Designing a minibinder against an SseB domain protein

The target is an SseB protein N-terminal domain-containing protein from Micrococcales.

Target sequence: MPQQTVTHPADLPTVVAGPSAAQAAFDPAATPEEELERQLRAYVELGFPALLGTDEAGLRALVEPLRAELPPAGAPTSVPPGDHVFLVLVLALERPGDAVPALRLGRRSGVSVIDDDELATYRPVVDAPDRSAYLLRDVDTGSRFLSVTPEDAVAEIRAEGRRPLTVAEGLALVVLRPDMLRPGRCFSLAGSRTGTNQRVPAVWISERRPKLGWCWDRNPHTWLGTASAAL

Starting binder sequence: RTIKELVSDEFLKALKNSLEAKEKGEKPSKEAYAFLLKAYKTYTMDELHEVARYLKKQAKEGPDKELYKKLYQIYGEVFNSLS

Here is the predicted structure of the unmutated complex.
Amino acid sequence: MPQQTVTHPADLPTVVAGPSAAQAAFDPAATPEEELERQLRAYVELGFPALLGTDEAGLRALVEPLRAELPPAGAPTSVPPGDHVFLVLVLALERPGDAVPALRLGRRSGVSVIDDDELATYRPVVDAPDRSAYLLRDVDTGSRFLSVTPEDAVAEIRAEGRRPLTVAEGLALVVLRPDMLRPGRCFSLAGSRTGTNQRVPAVWISERRPKLGWCWDRNPHTWLGTASAAL
Amino acid sequence: RTIKELVSDEFLKALKNSLEAKEKGEKPSKEAYAFLLKAYKTYTMDELHEVARYLKKQAKEGPDKELYKKLYQIYGEVFNSLS
């Protein structure tokens, strides 16, 4: 019988190679402005301007007003260092699933196990900004919620004055910080839902690659947390 | 494991029982609920998605399209009846 236990990807070398390269690009000593520039360059290198119907200059113009919204260096957080991402530049793609191939684990790209028709039915159920580009702050990848159902995790997240991530936000997180998706650090994206059913989007690793799929709102997985961010 | 092992006769029977119960405004049988709960807890994430793809494919292309549209929906809702 297959089990819903905490399992890491069977391909440890793939996990190490991908996150190590991306982790070397993230510099914990970088200023918020330097990190934003790093994220912009990553998006350009991954071909995101074309997905937005623009070029690098257009993307930079879109992001320029956000510099006034950057958090100060060293802003306090209660998120553990292994789960913490202080800044994520989110780009509003017409089809969020177009970001999935940019999820990387070494040289392997991510795949969606949700087809495009179904993925299009998922909608934000949180007050995510209605903007072409915005900053997500104080992200918690949520390993504290391993073995906690997404439903219960969301209740705690909201009680803390935080919110769960949408599909678009979770994909942006993994695109910009692929080192954060690893054994024991996979997570649901409970800020997007499809109708009233119990499916909750999630990202994990199997078959040596990142997967976008769903999990059950009331099924506790020993290997799946729930991601959140500051409001 | 194969799709036939995942979507066994017993699995389909449990889904059909859950569907019938919902249409009557009743709870699923204890047996059907216990079977589905065990399957959901023991199938891997990839296997749960293979089941979903199979049900959706049957709903689009199979001989019993209308039944499988309902089974696909109840597959996503089975735990709602327990709250």

All structures and outcomes here are computed predictions, and none has been measured in an experiment.

Does changing the binder's Asp46 to Trp and Phe79 to Leu make the association less stable? Yes, it is predicted to be far less stable. Asp46, on helix 3, hydrogen-bonds to the target's Ser206 and forms a salt bridge with its Lys211, while Phe79, on helix 4, has no steady contact. The variant cannot be placed reliably on the target. Burdening a polar site with a large ring may be responsible, but this trial cannot separate the two replacements.

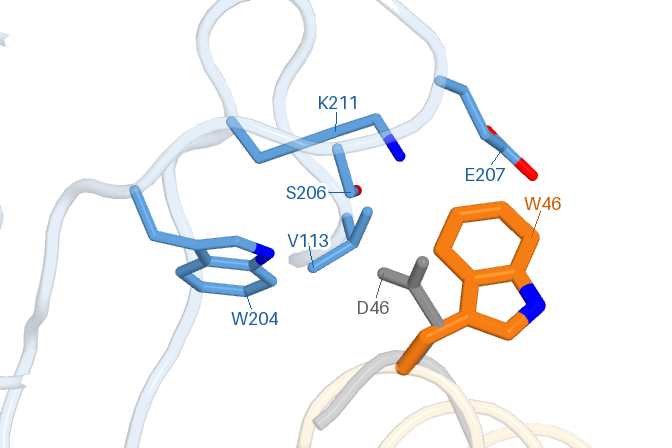
Asp46 to Trp, overlaid on the earlier pose near Ser206, Glu207 and Lys211, with the old side chain gray, the new one orange and target residues blue. Here and below, any dashes link polar atoms that lie close in one sampled model; the description keeps to bonds found in a majority of the models.

How would you characterise the outcome of His49 to Gln with Glu61 to Lys? Predicted binding is impaired, and no dependable pose emerges. The binder's His49, on helix 3, rests against the target's Val113, Trp204, Gly213 and Trp214, and hydrogen-bonds to Trp214. Glutamine can hydrogen-bond but lacks a ring to fit among these residues. That may explain the loss, although the replacement at Glu61, a loop residue with no lasting target contact, could contribute.

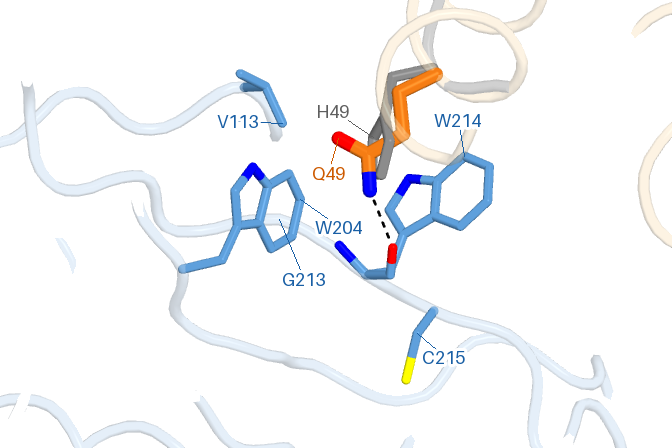
His49 to Gln beside the target's Val113, Trp204, Gly213 and Trp214.

Imagine a binder that differs only by Leu37 to Lys and Leu48 to Phe. How would its affinity compare? It is expected to be lower, and its placement is uncertain. Leu37, on helix 2, makes no consistent target contact, and Leu48, on helix 3, just grazes the target's Trp214 and Trp216. Phenylalanine might crowd those rings, or lysine might disturb the binder's own fold.

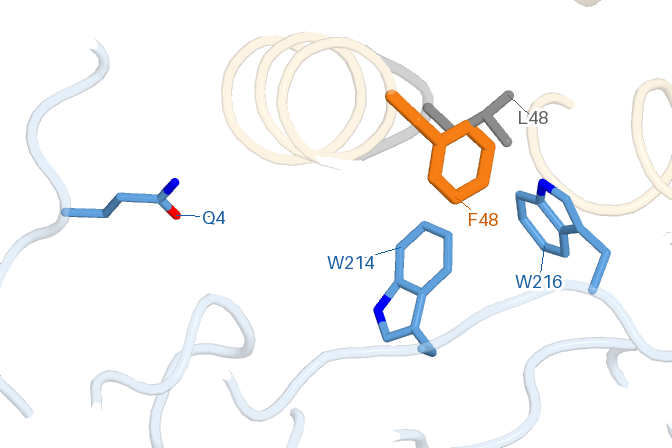
Leu48 to Phe near the target's Gln4, Trp214 and Trp216.

Is Leu48 to Tyr, on its own, good or bad for binding? Bad, the prediction says, again with no trustworthy pose. Two aromatic side chains have now fared poorly here, suggesting that leucine's light contact with the target's tryptophans does not mean there is room to fill. The starting binder remains the best design so far.

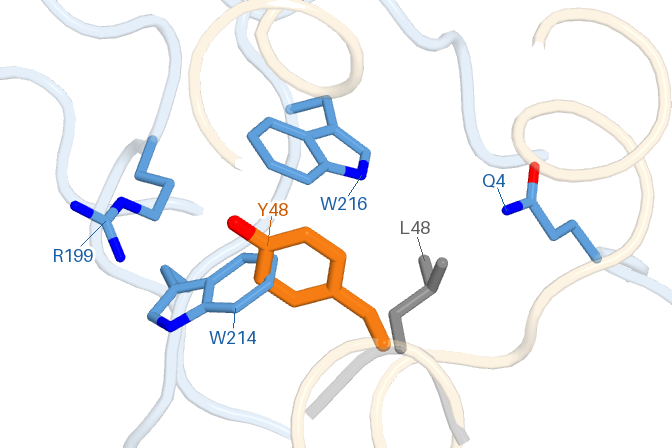
Leu48 to Tyr, overlaid on the earlier pose near the target's Trp214 and Trp216.

Do Thr44 to Ser and Leu48 to Ala together make the association less stable? No, it is predicted to become far more stable, and both are carried forward. Loop position 44 has no steady target contact before or after, but Ala48 packs against the target's Trp214, which leucine only brushed. The binder's Tyr72 gains packing with the target's Glu118 and a backbone hydrogen bond to its Arg199, while Asp46 moves away from the target's Glu207 and Lys211. A smaller side chain may let helix 3 settle closer, though neither replacement can claim the credit alone.

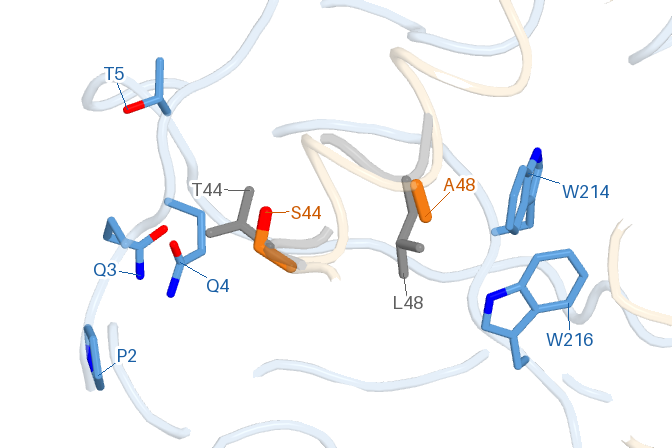
Leu48 to Ala and Thr44 to Ser, with the target's Pro2 to Thr5, Trp214 and Trp216.

What is the binding outcome of Glu50 to Ala? Predicted binding is essentially unchanged, so Glu50 stays. Neither side chain at this helix 3 position engages the target steadily, and the charge appears dispensable.

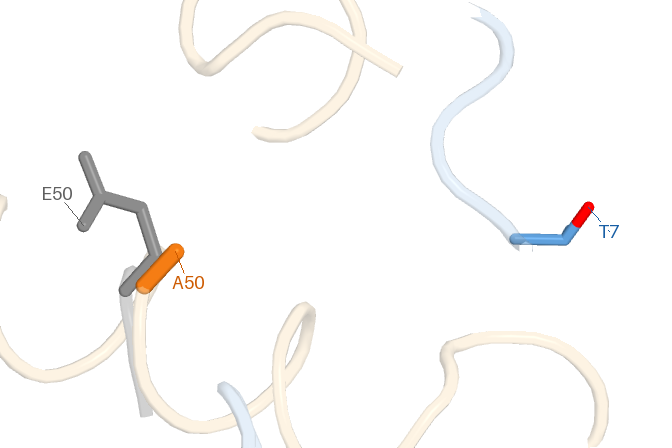
Glu50 to Ala near the target's Thr7.

How would a binder differing from the best design so far only by Ser44 to Val compare? Its predicted affinity is much lower. Neither residue holds a contact with the target, and the binder's Asp46 comes close to the target's like-charged Glu207 again. The contacts hardly explain so large a drop. Serine and threonine often cap the start of a helix with their hydroxyl, so valine may remove such support for helix 3.

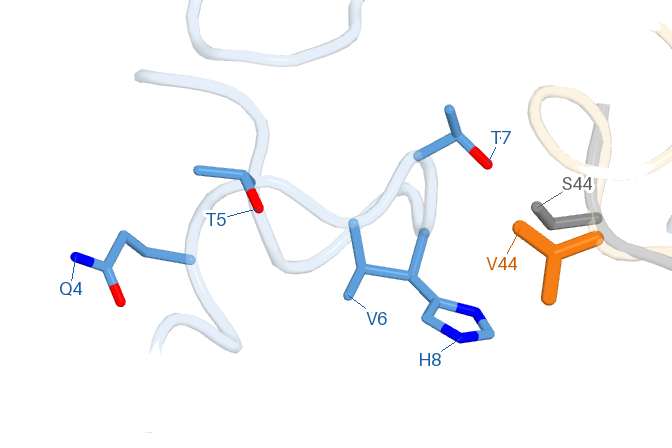
Ser44 to Val beside the target's Gln4 to His8.

Good or bad for binding: Met45 to Tyr? Very bad, according to the prediction. The binder's Met45, on helix 3, nestles among the target's Trp204, Cys215, His221 and Trp223. With tyrosine, no convincing pose is found. Methionine can bend to fit such a pocket, whereas a rigid ring probably cannot.

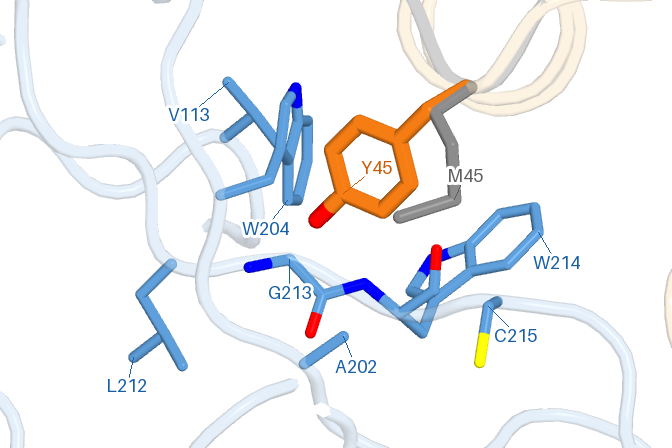
Met45 to Tyr, overlaid on the earlier pose near the target's Trp204, Trp214 and Cys215.

Does Arg53 to Glu make the association less stable? Yes, much less stable in the prediction. Arg53, on the binder's helix 3, has no persistent target contact, and glutamate only skims the target's Val113. The binder's Tyr72 even gains a hydrogen bond to the target's Arg199, so the contacts leave the loss unexplained. Reversing the charge may be costly on a helix that faces the target's acidic Asp115 and Glu118.

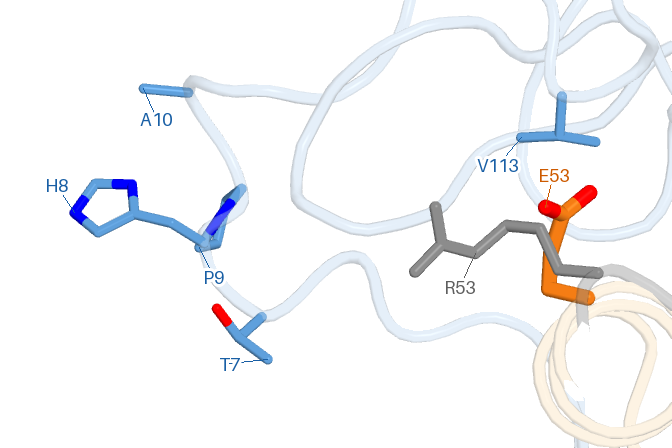
Arg53 to Glu near the target's Val113 and Thr7 to Ala10.

How would you describe the outcome of Ser44 to Thr with Asn80 to Ser? Modelled binding is impaired. Position 44 still makes no steady contact. On helix 4, Asn80 hydrogen-bonds to the target's Gln198, whereas the shorter serine packs against it and bonds to the backbone of the target's Thr196. The binder's Tyr72 loses both its packing and its backbone hydrogen bond with the target's Arg199. Those losses may outweigh the new bond, and either replacement could be the cause.

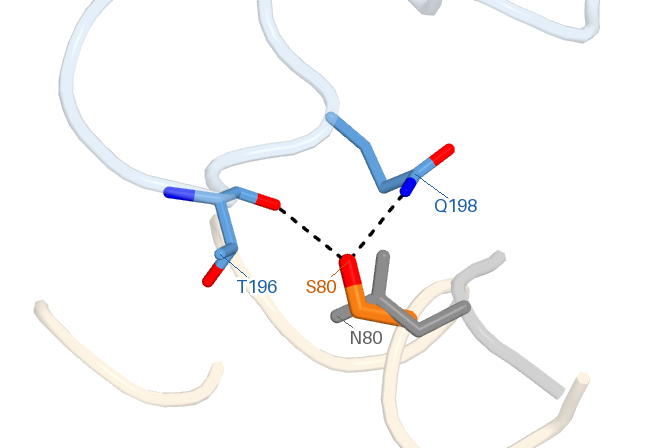
Asn80 to Ser near the target's Thr196 and Gln198, with the old binder overlaid on the new pose.

Suppose the only difference is Met45 to Ile. How would affinity compare? It is computed to be far lower. Isoleucine keeps contact with the target's Trp204, Cys215 and Trp223 but no longer reaches its His221, and the binder's Tyr72 loses its backbone hydrogen bond to the target's Arg199. Taken with the tyrosine result, this suggests that the pocket needs a long, flexible, unbranched side chain, and that hydrophobicity alone is not enough.

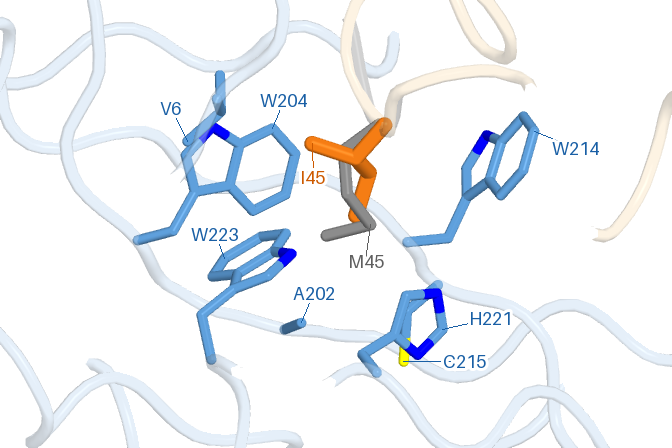
Met45 to Ile among the target's Trp204, Cys215, His221 and Trp223.

Is Gly76 to Asp good or bad for binding? It is predicted to be good, and this becomes the best design so far. Glycine, on helix 4, scarcely meets the target's Gln198 and Trp216. Aspartate forms a salt bridge with the target's Arg199, hydrogen-bonds to its Asn197 and Trp216, and packs against that tryptophan. The pose shifts, restoring the bridge from the binder's Asp46 to the target's Lys211 and letting the binder's Arg53 bond to the target's Val113 backbone. The binder's Ala48 trades Trp214 for Trp216, and its Lys56 loses a bridge to the target's Glu118. The gain plausibly comes from giving a basic, polar patch an acidic partner.

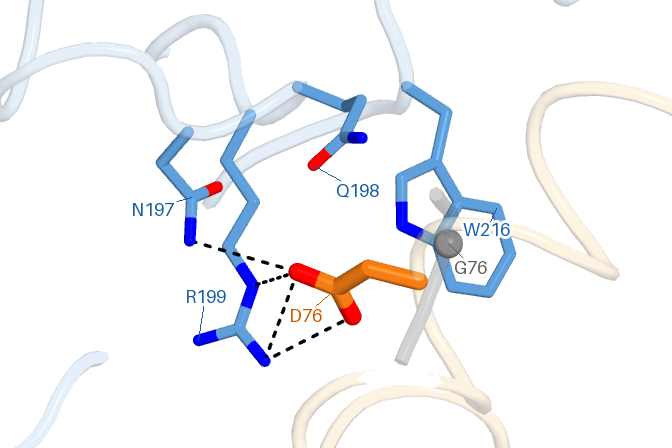
Gly76 to Asp beside the target's Asn197, Gln198, Arg199 and Trp216.

Do Tyr40 to Ser and His49 to Gly make the association less stable? Yes, the predicted loss is large, and no reliable pose remains. Tyr40, on helix 2, lies against the target's Asn219, and His49 supplies packing and hydrogen bonding around the target's Trp214. Both rings disappear, and glycine may also loosen helix 3, so the blame cannot be divided.

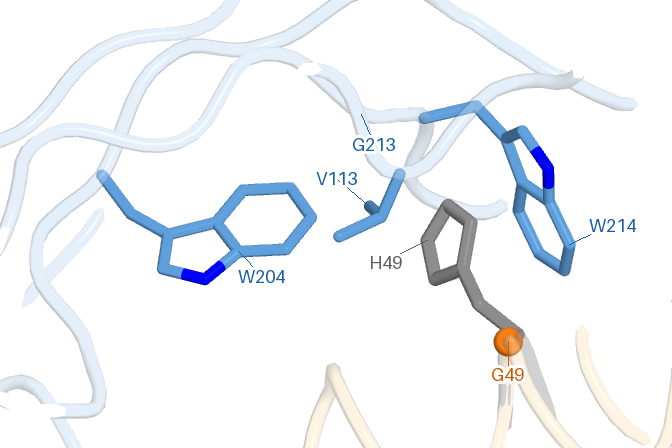
His49 to Gly, overlaid on the earlier pose near the target's Val113, Trp204, Gly213 and Trp214.

What is the binding outcome of Asp46 to Glu with Asp76 to Ser? Predicted binding is severely impaired. Glu46 keeps a hydrogen bond to the target's Ser206 and adds one to its Trp204, but misses the salt bridge to its Lys211. Ser76 merely rests against the target's Asn197, giving up aspartate's hydrogen bonds and the Arg199 bridge. The pose shifts, and the binder's Arg53 lets go of the target's Val113. Losing two salt bridges is a likely explanation, though their shares are unknown.

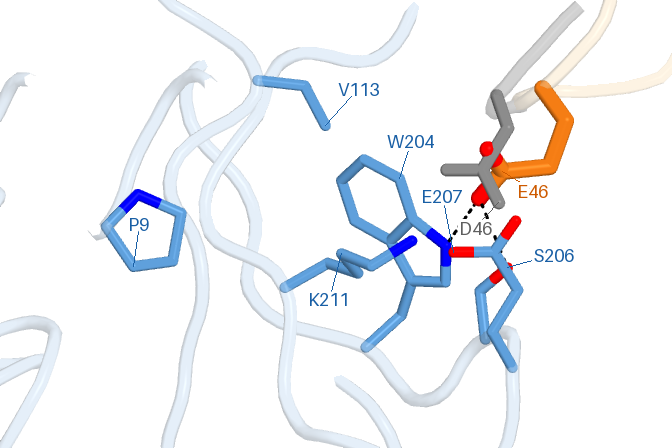
Asp46 to Glu near the target's Trp204, Ser206, Glu207 and Lys211.

Picture the best design so far with only Ala52 to Asp. How would its affinity compare? It is predicted to be higher, and the replacement is kept. Like alanine, this helix 3 aspartate packs against the target's Trp214, but it adds a salt bridge to the target's Arg199, which apparently outweighs sitting near the target's acidic Glu118. As the pose shifts, the binder's Tyr40 gains a hydrogen bond to the target's Gln198 and packing with its Trp216, while the binder's Ala48 and Tyr75 lose their packing with Trp216.

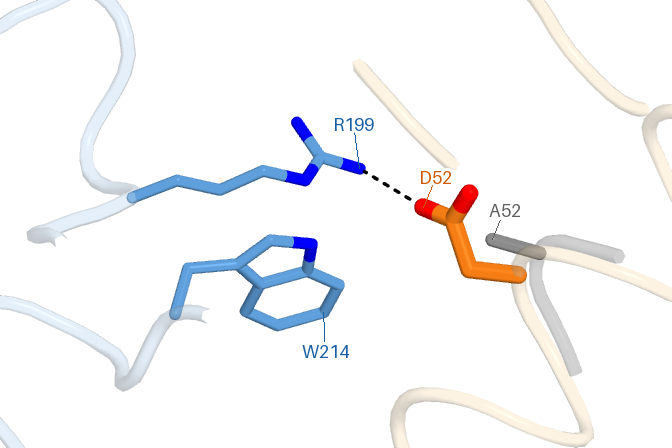
Ala52 to Asp beside the target's Arg199 and Trp214, with the old binder overlaid on the new pose.

Good or bad for binding: Lys41 to Asn? Neither, in the prediction, so lysine stays. Both side chains, on helix 2, only brush the target's Asn219. The backbone of the binder's Tyr40 loses a hydrogen bond to that residue at no evident cost.

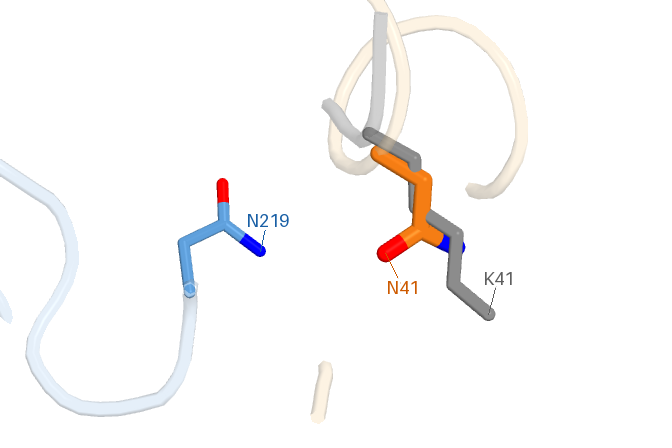
Lys41 to Asn near the target's Asn219.

Does Lys41 to Arg make the association less stable? No, predicted stability is about the same, and the replacement is not kept. Arginine preserves the charge and makes only glancing contact with the target's Met1 and Asn219.

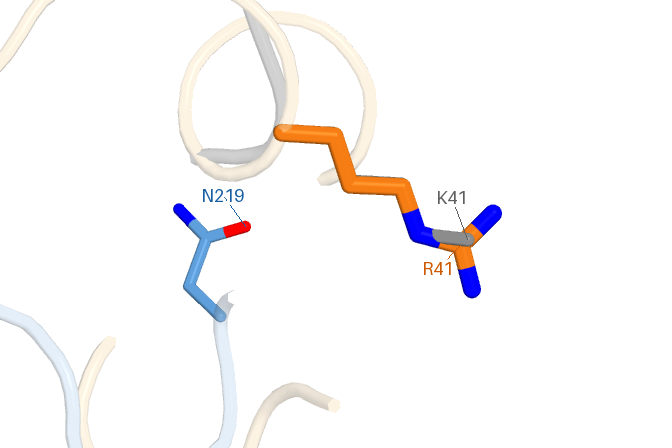
Lys41 to Arg near the target's Asn219.

How would you characterise the outcome of Lys41 to His? Computed binding is roughly unchanged, and lysine is retained. Histidine turns the faint contact with the target's Asn219 into a hydrogen bond, but such a bond may gain little if water can serve equally well.

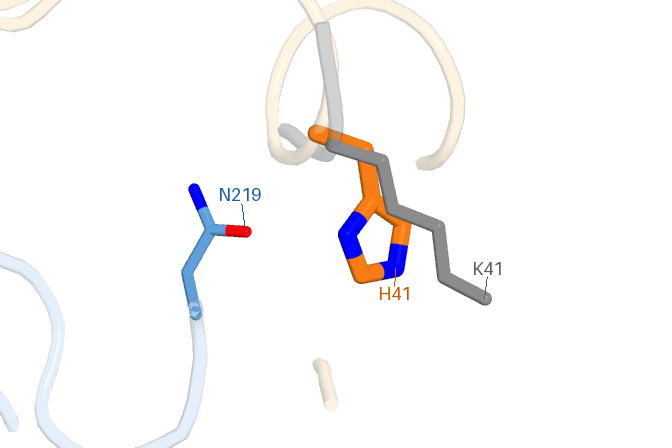
Lys41 to His near the target's Asn219.

The best design overall carries Thr44 to Ser, Leu48 to Ala, Ala52 to Asp and Gly76 to Asp. It is predicted to bind far better than the starting binder, with a confidently modelled interface.

Final binder sequence: RTIKELVSDEFLKALKNSLEAKEKGEKPSKEAYAFLLKAYKTYSMDEAHEVDRYLKKQAKEGPDKELYKKLYQIYDEVFNSLS

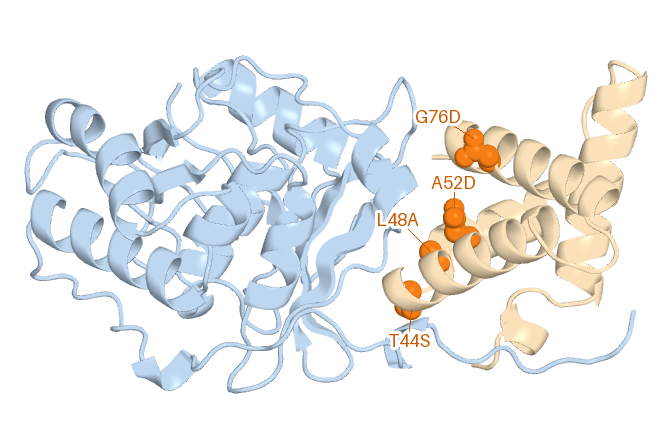
The final complex, with the target pale blue, the binder pale orange and the side chains that differ from the start as orange spheres.

Against this target, the predictions favor a helix fitted closely to a tryptophan-rich surface. On the binder, that means flexible Met45 in the pocket of the target's Trp204, Cys215, His221 and Trp223, with His49 and probably a small residue at 48 against the target's Trp214. The binder's Tyr40 and Phe79 cover the target's Trp216, and its Asn80 meets the target's Asn197 and Gln198.

Around this core, the predictions favor matched charges: binder aspartates at 52 and 76 for the target's Arg199, Asp46 for its Ser206 and Lys211, and Lys56 for its Asp115 and Glu118. They also favor keeping the binder's Ser44 and Arg53, while positions 41 and 50 tolerate the replacements tried. They argue against aromatic bulk at 45 or 48, branching at 45, valine at 44 and a negative charge at 53.